Mutating a minibinder against a halobacterial DUF447 family protein

The target was a DUF447 family protein from Halobacteria: MSDADWPVELRGVTESVVTTLGPNGLWNAAALGLHAGASAPVTARTWGNTRTRRNFHRQGGGVVQFTRDPVDFAEAALSIREDEEPVLDSADAWVEVEAEQIGAGETDGTRWEEWELTPVESRVRERRVPLTDRGFAAVVEATVAASRLGVDGFDDADLRSRLDYFEEVARTCGGERERAAFDRIREFVEW

The starting binder was: SEEELENLKAQFQQFLAELKAQGIKNPSDFFIDAFAQWYQEENGSDWSEDEIEDLLDQFLEEQQ

Folding the sequences together gives this model.
């Protein structure tokens, strides 16, 4: 019997960190949006010929994980981060997945591939009482805006305005880690 | 070839400088991929996009 199931309820798009084993023997960490719908498999898209896309082709899968640490998330989303171990210390839960390509396309000049993610094994390290964490959410939204700076099809002035707004939210609604995450974002991007 | 590698490295260094001027100090995989695609199309390289990406990964590691 597969004891593999998603350890969290997935609806719409859930942001995660995925680690994938590269040819250098290190685990690349990147943000990955998980798409879920009623009676549908969980899917994700890789945008461009990223390390995640190449490693999915080479290895057939990776480790999807759910971190509550905004610094780890920001580094995965906005930098080239590789680790010797597949699972982040900050991961509350993770899922080893098989990834099967089920589609490909192009949107606004950016090629993408669509992947079906099938759980093989999952683990829950910690369950937390859910709360509305505006600080962490602001960091996530900021990484989305920052990743689009300088990309055709997006308005840089609008993106910079969003970054200013989310920095304010993170600093007023978040704690020390959310503020540290924004300090890291400013090391990657000036706005 | 060494000449082709030097051309790739020089153009990549120029690309990184242009991103830095725009405020992008530590480019993500997205920008590395966009450069690799552009380079292959513009230079008629015998390298595939994947081969270019691997070379750029090595170059970035050397810039430590």
């Amino acid at each position: 019997m597969s004891d593999a199931d998603w350890p969290v309820e997935l609806r719409g798009v859930t942001e995660s960190v995925v680690t994938t084993l590269g040819p250098n023997g290190l685990w690349n960490a990147a943000a990955l949006g998980l798409h879920a719908g009623a009676s549908a498999p969980v899917t994700a898209r890789t945008w461009g010929n990223t390390r995640t896309r190449r490693n999915f082709h080479r290895q057939g899968g990776g480790v999807v994980q759910f971190t509550r640490d905004p610094v780890d998330f920001a580094e995965a989303a906005l930098s080239i981060r590789e680790d010797e171990e597949p699972v982040l210390d900050s991961a509350d839960a993770w899922v080893e997945v098989e990834a099967e390509q089920i589609g490909a396309g192009e949107t606004d000049g950016t090629r993408w591939e669509e992947w079906e993610l099938t759980p093989v094994e999952s683990r829950v390290r910690e369950r937390r009482v859910p709360l509305t964490d505006r600080g962490f959410a602001a960091v996530v939204e900021a990484t989305v805006a920052a990743s689009r700076l300088g990309v055709d099809g997006f308005d840089d002035a609008d993106l910079r305005s969003r970054l200013d707004y989310f920095e304010e939210v993170a600093r007023t609604c978040g704690g020390e880690r959310e503020r540290a995450a924004f300090d890291r974002i400013r090391e990657f991007v000036e706005w | 070839s060494e000449e082709e590698l030097e051309n790739l490295k020089a153009q990549f260094q120029q690309f990184l400088a242009e991103l830095k001027a725009q405020g992008i100090k530590n480019p993500s995989d997205f920008f590395i991929d966009a450069f690799a695609q552009w380079y292959q199309e513009e230079n008629g390289s015998d390298w595939s996009e994947d081969e270019i990406e691997d070379l750029l990964d090595q170059f970035l590691e050397e810039q430590q």

Nothing here was measured; all structures and effects on binding are predictions.

The first trial was G23→P, for which we'd expect weaker binding than for the starting design, our initial baseline. G23, in the binder's loop after helix 1, had made a backbone hydrogen bond with target E190, and the variant could not be placed with confidence. Proline lacks an amide hydrogen and restricts the backbone, either of which could have disturbed that pairing.

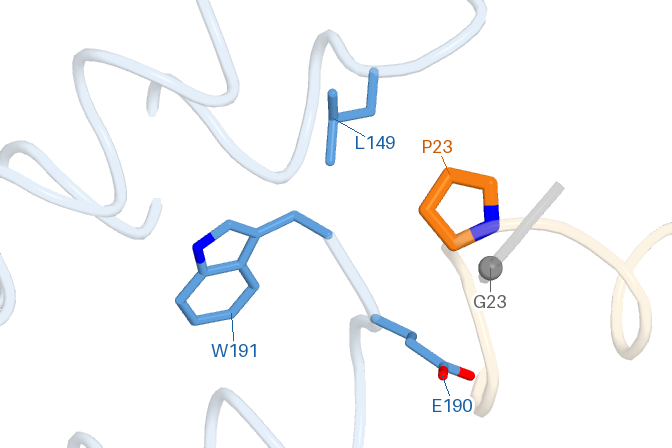
G23→P near target L149, E190 and W191, with the old side chain in gray, the new in orange and target residues in blue. Dashes in these pictures mark polar contacts in a single prediction; the text follows the consensus of the predictions, so the two can differ.

Predicted affinity after N26→A, F30→G and F31→H stood about level with the baseline's. In the binder's loop, A26 kept both the backbone bond and the packing with target F188. In helix 2, G30 lost the contact with target V151, while H31 traded packing on target G150 and V151 for a hydrogen bond to the L149 backbone. Gains and losses may have cancelled.

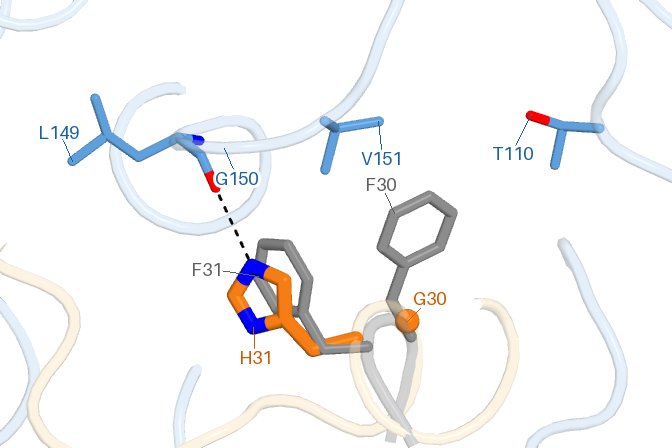
F31→H and F30→G beside target T110, L149, G150 and V151.

With F30→E and E49→W, computed affinity was essentially unchanged. Binder position 30 again let go of target V151. In helix 3, the tryptophan replaced a salt bridge to target R111 with packing against target N49 and R53. The binder also sat differently, so this said little about either position in the original pose.

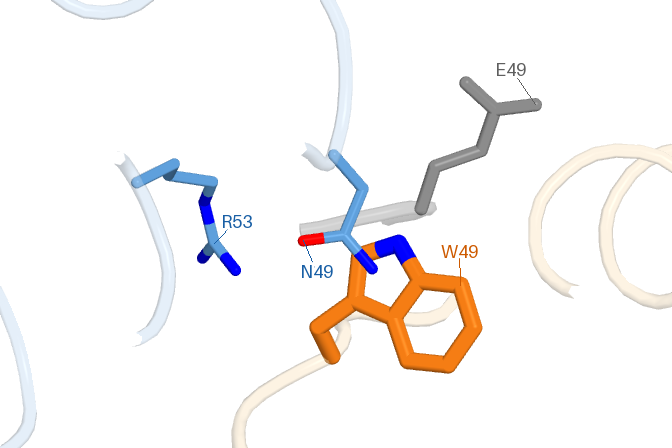
E49→W near target N49 and R53, with the old binder laid onto the new pose.

E53→N, in helix 3, was predicted to leave the binder about as potent as the baseline. The neutral asparagine still lay against target R54 but lost the salt bridge. That ion pair seemed dispensable, perhaps because binder D57 also paired with R54.

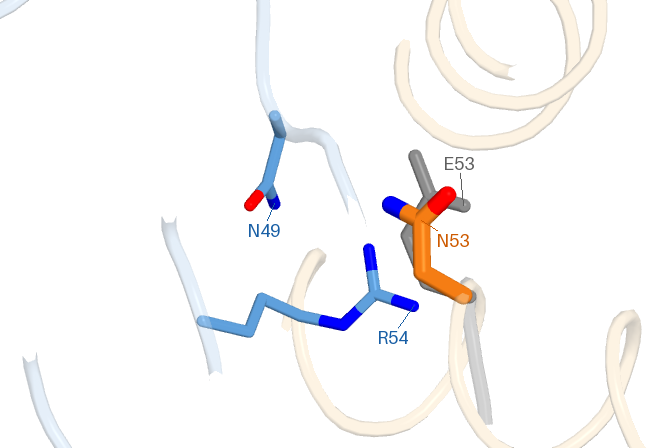
E53→N beside target N49 and R54.

The modelled effect of Q22→M with D29→Q was better target engagement. Binder position 22, at the end of helix 1, went from grazing the target to no steady contact. In helix 2, D29 had lain against target T50 and R51, forming a salt bridge with the arginine. The longer, neutral Q29 instead ran along the target's G48–T50 loop and hydrogen bonded to the N49 backbone. Binder E61 took up a salt bridge with R51, and both it and L60 gained packing on target I80. The rearrangement suggested a role for Q29, though neither mutation was tested alone. Both went into the new baseline.

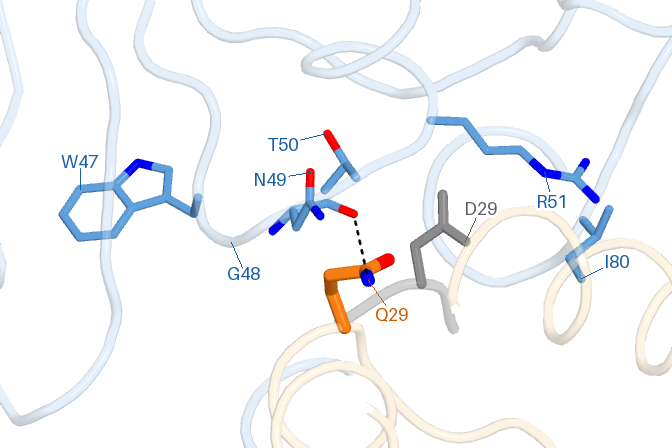
D29→Q beside target G48, N49, T50 and R51.

For the variant with F31→Y, D57→P and L60→F, we'd expect far weaker binding than the baseline's. No reliable pose emerged. Binder F31 had rested on target G150, L60 on I80, and D57 had formed salt bridges with R51 and R54. Proline would remove that charge and strain helix 3, making it the likeliest culprit, but the larger side chains at 31 and 60 could have contributed.

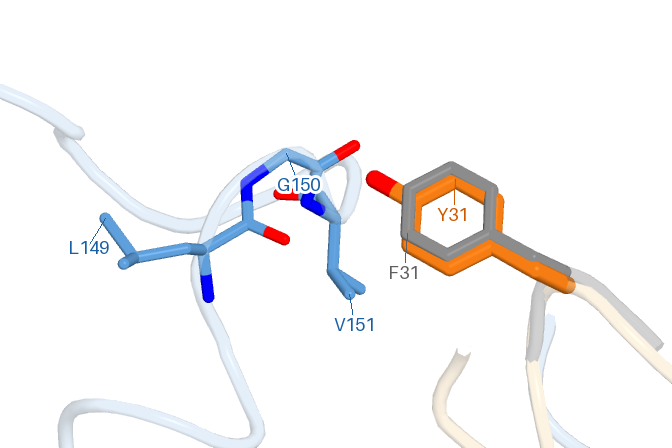
F31→Y near target L149, G150 and V151, with the variant laid onto the earlier design's pose.

Predicted affinity after F31→L alone stood above the baseline's. The phenylalanine had reached only target G150, whereas leucine packed on V151 too. Nearby, binder I24 settled against target L149, and M22 and N26 gained hydrogen bonds with target R160 and L78, respectively. Although Q29 and E61 each lost some packing, the smaller hydrophobe seemed to seat the neighbouring loop better. L31 was carried forward.

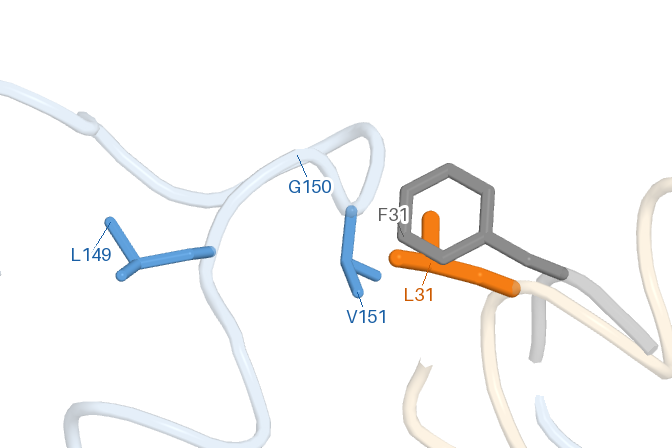
F31→L against target L149, G150 and V151.

After E49→D, computed affinity improved. Shortening this helix 3 side chain kept its charge but gave up the salt bridge to target R111, leaving it just brushing that residue and target N49. Binder L31 also lost its contact with target G150. The contacts did not explain the gain, but D49 joined the baseline.

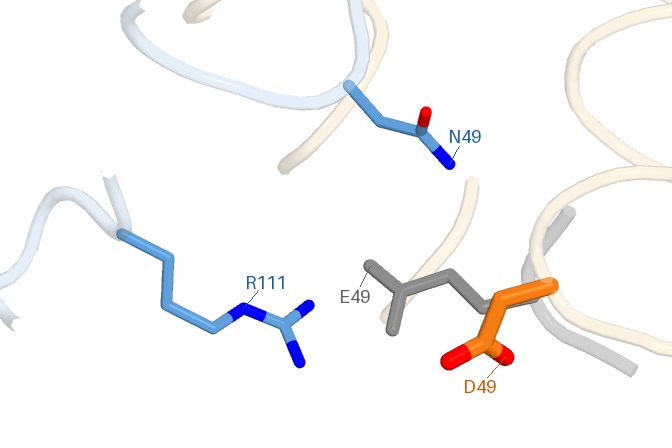
E49→D near target N49 and R111.

I24→M with D49→S was predicted to make the binder far less potent, and gave no trustworthy pose. Binder I24 had packed on target L149, while D49 had hardly touched the target. Replacing a branched, fairly rigid side chain with flexible methionine may have loosened the loop, though the loss of the aspartate could not be ruled out.

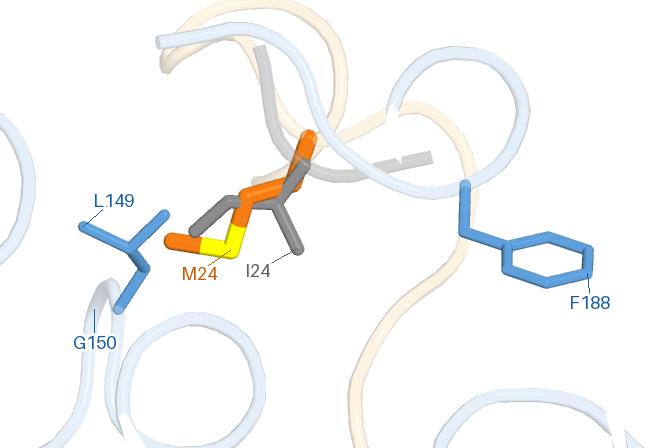
I24→M near target L149, G150 and F188.

Together, M22→K, E41→A and E61→K improved modelled target engagement. Binder E61, late in helix 3, had paired with target R51 but sat close to the like charge of target E82. Lysine turned that repulsion into a salt bridge with E82 and laid its aliphatic stem on target I80. Binder K22 hydrogen bonded to target R160 through backbone, and position 41, in helix 2, stayed off the interface. Binder D57 also gained packing on I80, and L31 regained G150. The charge reversal was the most appealing explanation, though it was not isolated. All three mutations were kept.

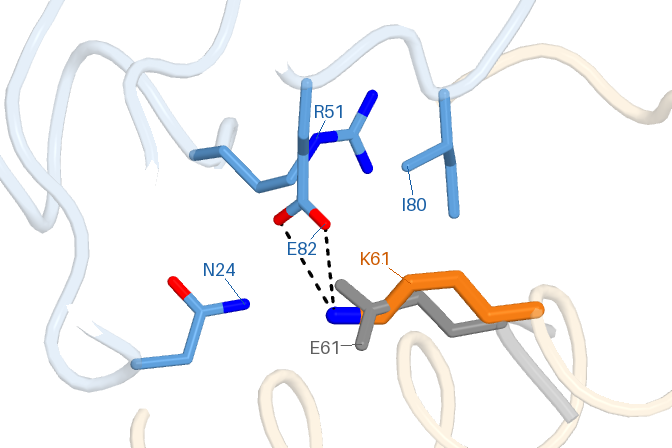
E61→K among target N24, R51, I80 and E82.

For N26→M, D49→E and Q63→V, we'd expect binding on par with the baseline's. Binder M26 lost the hydrogen bond to the target's L78 backbone, but kept its hold on F188 and added packing on S79 and I80. Binder E49 recovered the salt bridge to target R111, and position 63, late in helix 3, made no steady contact either way. The variant was not kept.

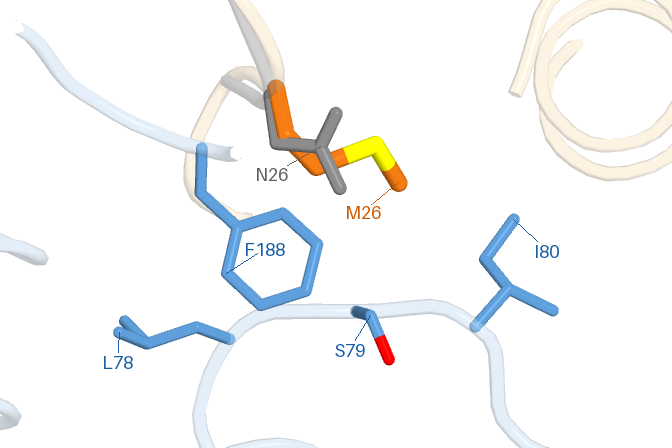
N26→M beside target L78, S79, I80 and F188.

Predicted affinity after N26→M with E53→N fell below the baseline's. Methionine made the same exchange of a hydrogen bond for packing, and binder N53 touched target N49 and R54 as the glutamate had. Elsewhere, binder Q29 lost packing on target N49, and D57 on I80. Those losses may have mattered, but could not be assigned to either mutation.

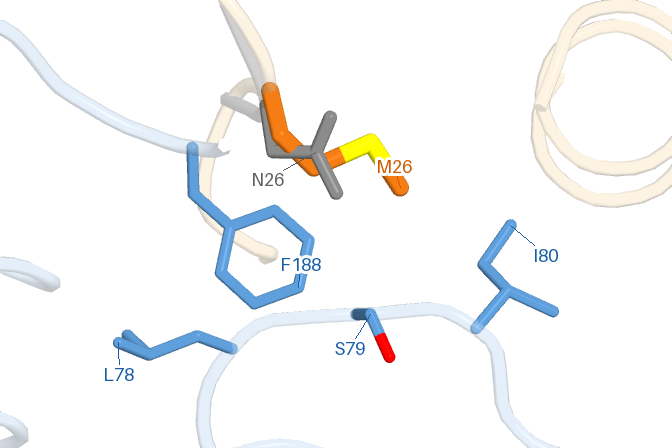
N26→M, in the variant with E53→N, near target L78, S79, I80 and F188.

With N26→M and D49→E, computed affinity dropped sharply. Binder M26 reached target S79 and F188 but not I80, and E49 found no steady partner. Target N49 lost both the packing from binder Q29 and the hydrogen bond from D33, suggesting a looser grip on that loop. This variant differed from the earlier N26→M, D49→E and Q63→V design only at position 63, which made no steady contact, so the size of the gap was hard to explain.

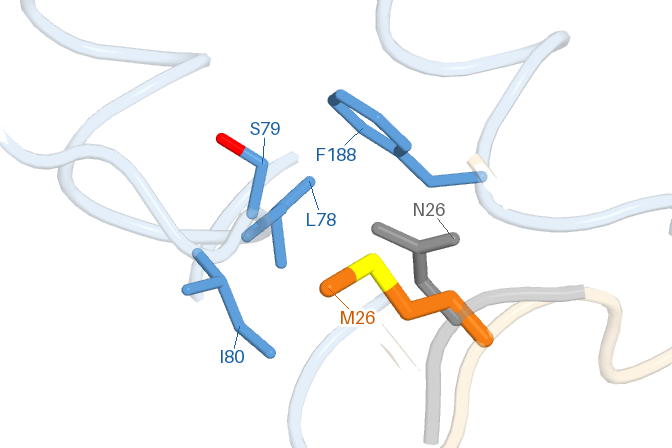
N26→M, in the variant with D49→E, near target L78, S79, I80 and F188.

N26→H, F30→A and Q64→R were predicted to leave potency about the same. Binder H26 exchanged the bond to target L78 for packing on S79 and retained the backbone pairing with F188. Binder F30 had covered target W47, T110 and V151, and alanine kept only V151, so the ring again seemed dispensable. The C-terminal arginine made no steady contact.

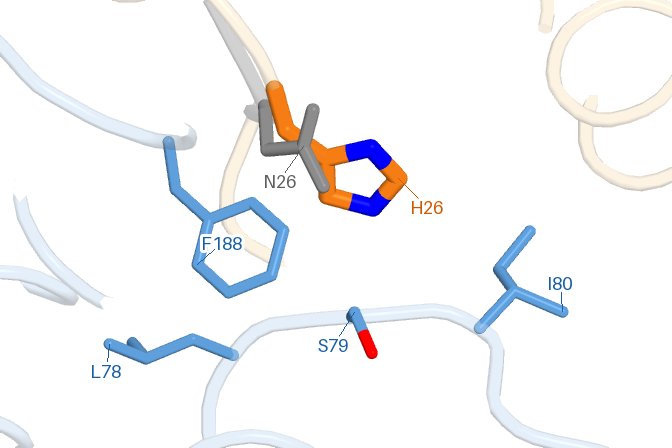
N26→H beside target L78, S79, I80 and F188.

Modelled target engagement was far poorer with G23→S, I24→M and D50→E, and no convincing pose remained. The first two altered the binder loop where it met target E190 and L149. In helix 3, D50 had hydrogen bonded to target N49 and formed a salt bridge with R53, an arrangement that a longer acid might not fit. Both variants containing I24→M fared badly, but it never appeared alone.

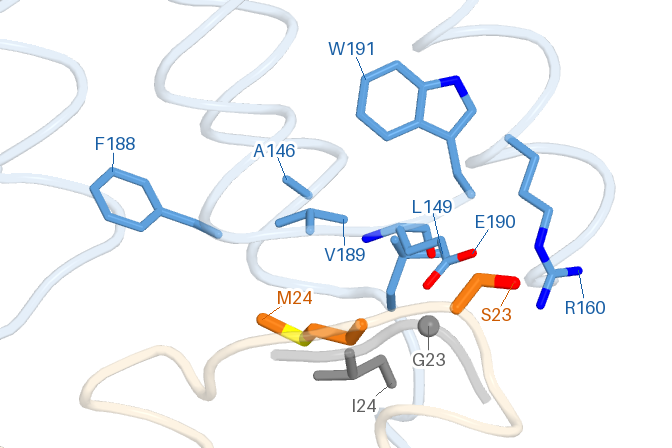
G23→S and I24→M near target L149, F188, V189 and E190.

For Q64→R alone, we'd expect binding much like the baseline's. The binder's terminal glutamine had only grazed target I80, and arginine merely brushed S79 and I80, with no salt bridge to exploit its charge.

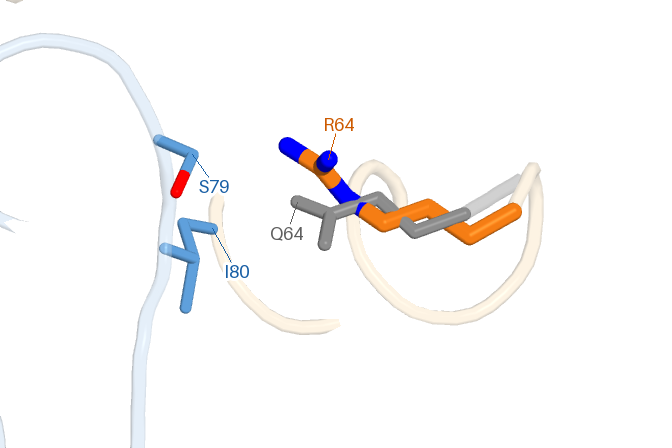
Q64→R near target S79 and I80.

The best design overall carried Q22→K, D29→Q, F31→L, E41→A, E49→D and E61→K. It had a confidently modelled interface and was predicted to bind far better than the start.

Its sequence was: SEEELENLKAQFQQFLAELKAKGIKNPSQFLIDAFAQWYQAENGSDWSDDEIEDLLDQFLKEQQ

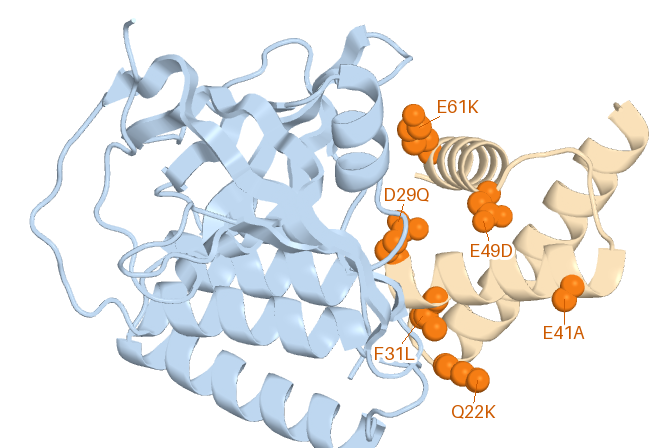
The final complex, with the target in pale blue, the binder in pale orange and side chains that differ from the start as orange spheres.

The predictions favored a binder loop whose backbone paired with target F188 and E190, with glycine at 23, K25 lying along that stretch and isoleucine at 24 against target L149. In helix 2, they favored leucine over phenylalanine at 31, facing target G150 and V151, and, less certainly, glutamine at 29 alongside D33, both bonding to the target's N49 backbone. In helix 3, the preferred design set D50, D54 and D57 against the target's arginines at 51, 53, 54 and 58, placed L60 on target I80, and offered lysine at 61 to target E82. Aspartate was favored at binder position 49 for no evident reason, while positions 30 and 64 looked tolerant.

The predictions argued against proline at binder position 23 and, from combined mutations only, against proline at 57 and methionine at 24. Methionine at 26 never came with a gain, so its extra packing seemed no reason to give up the asparagine.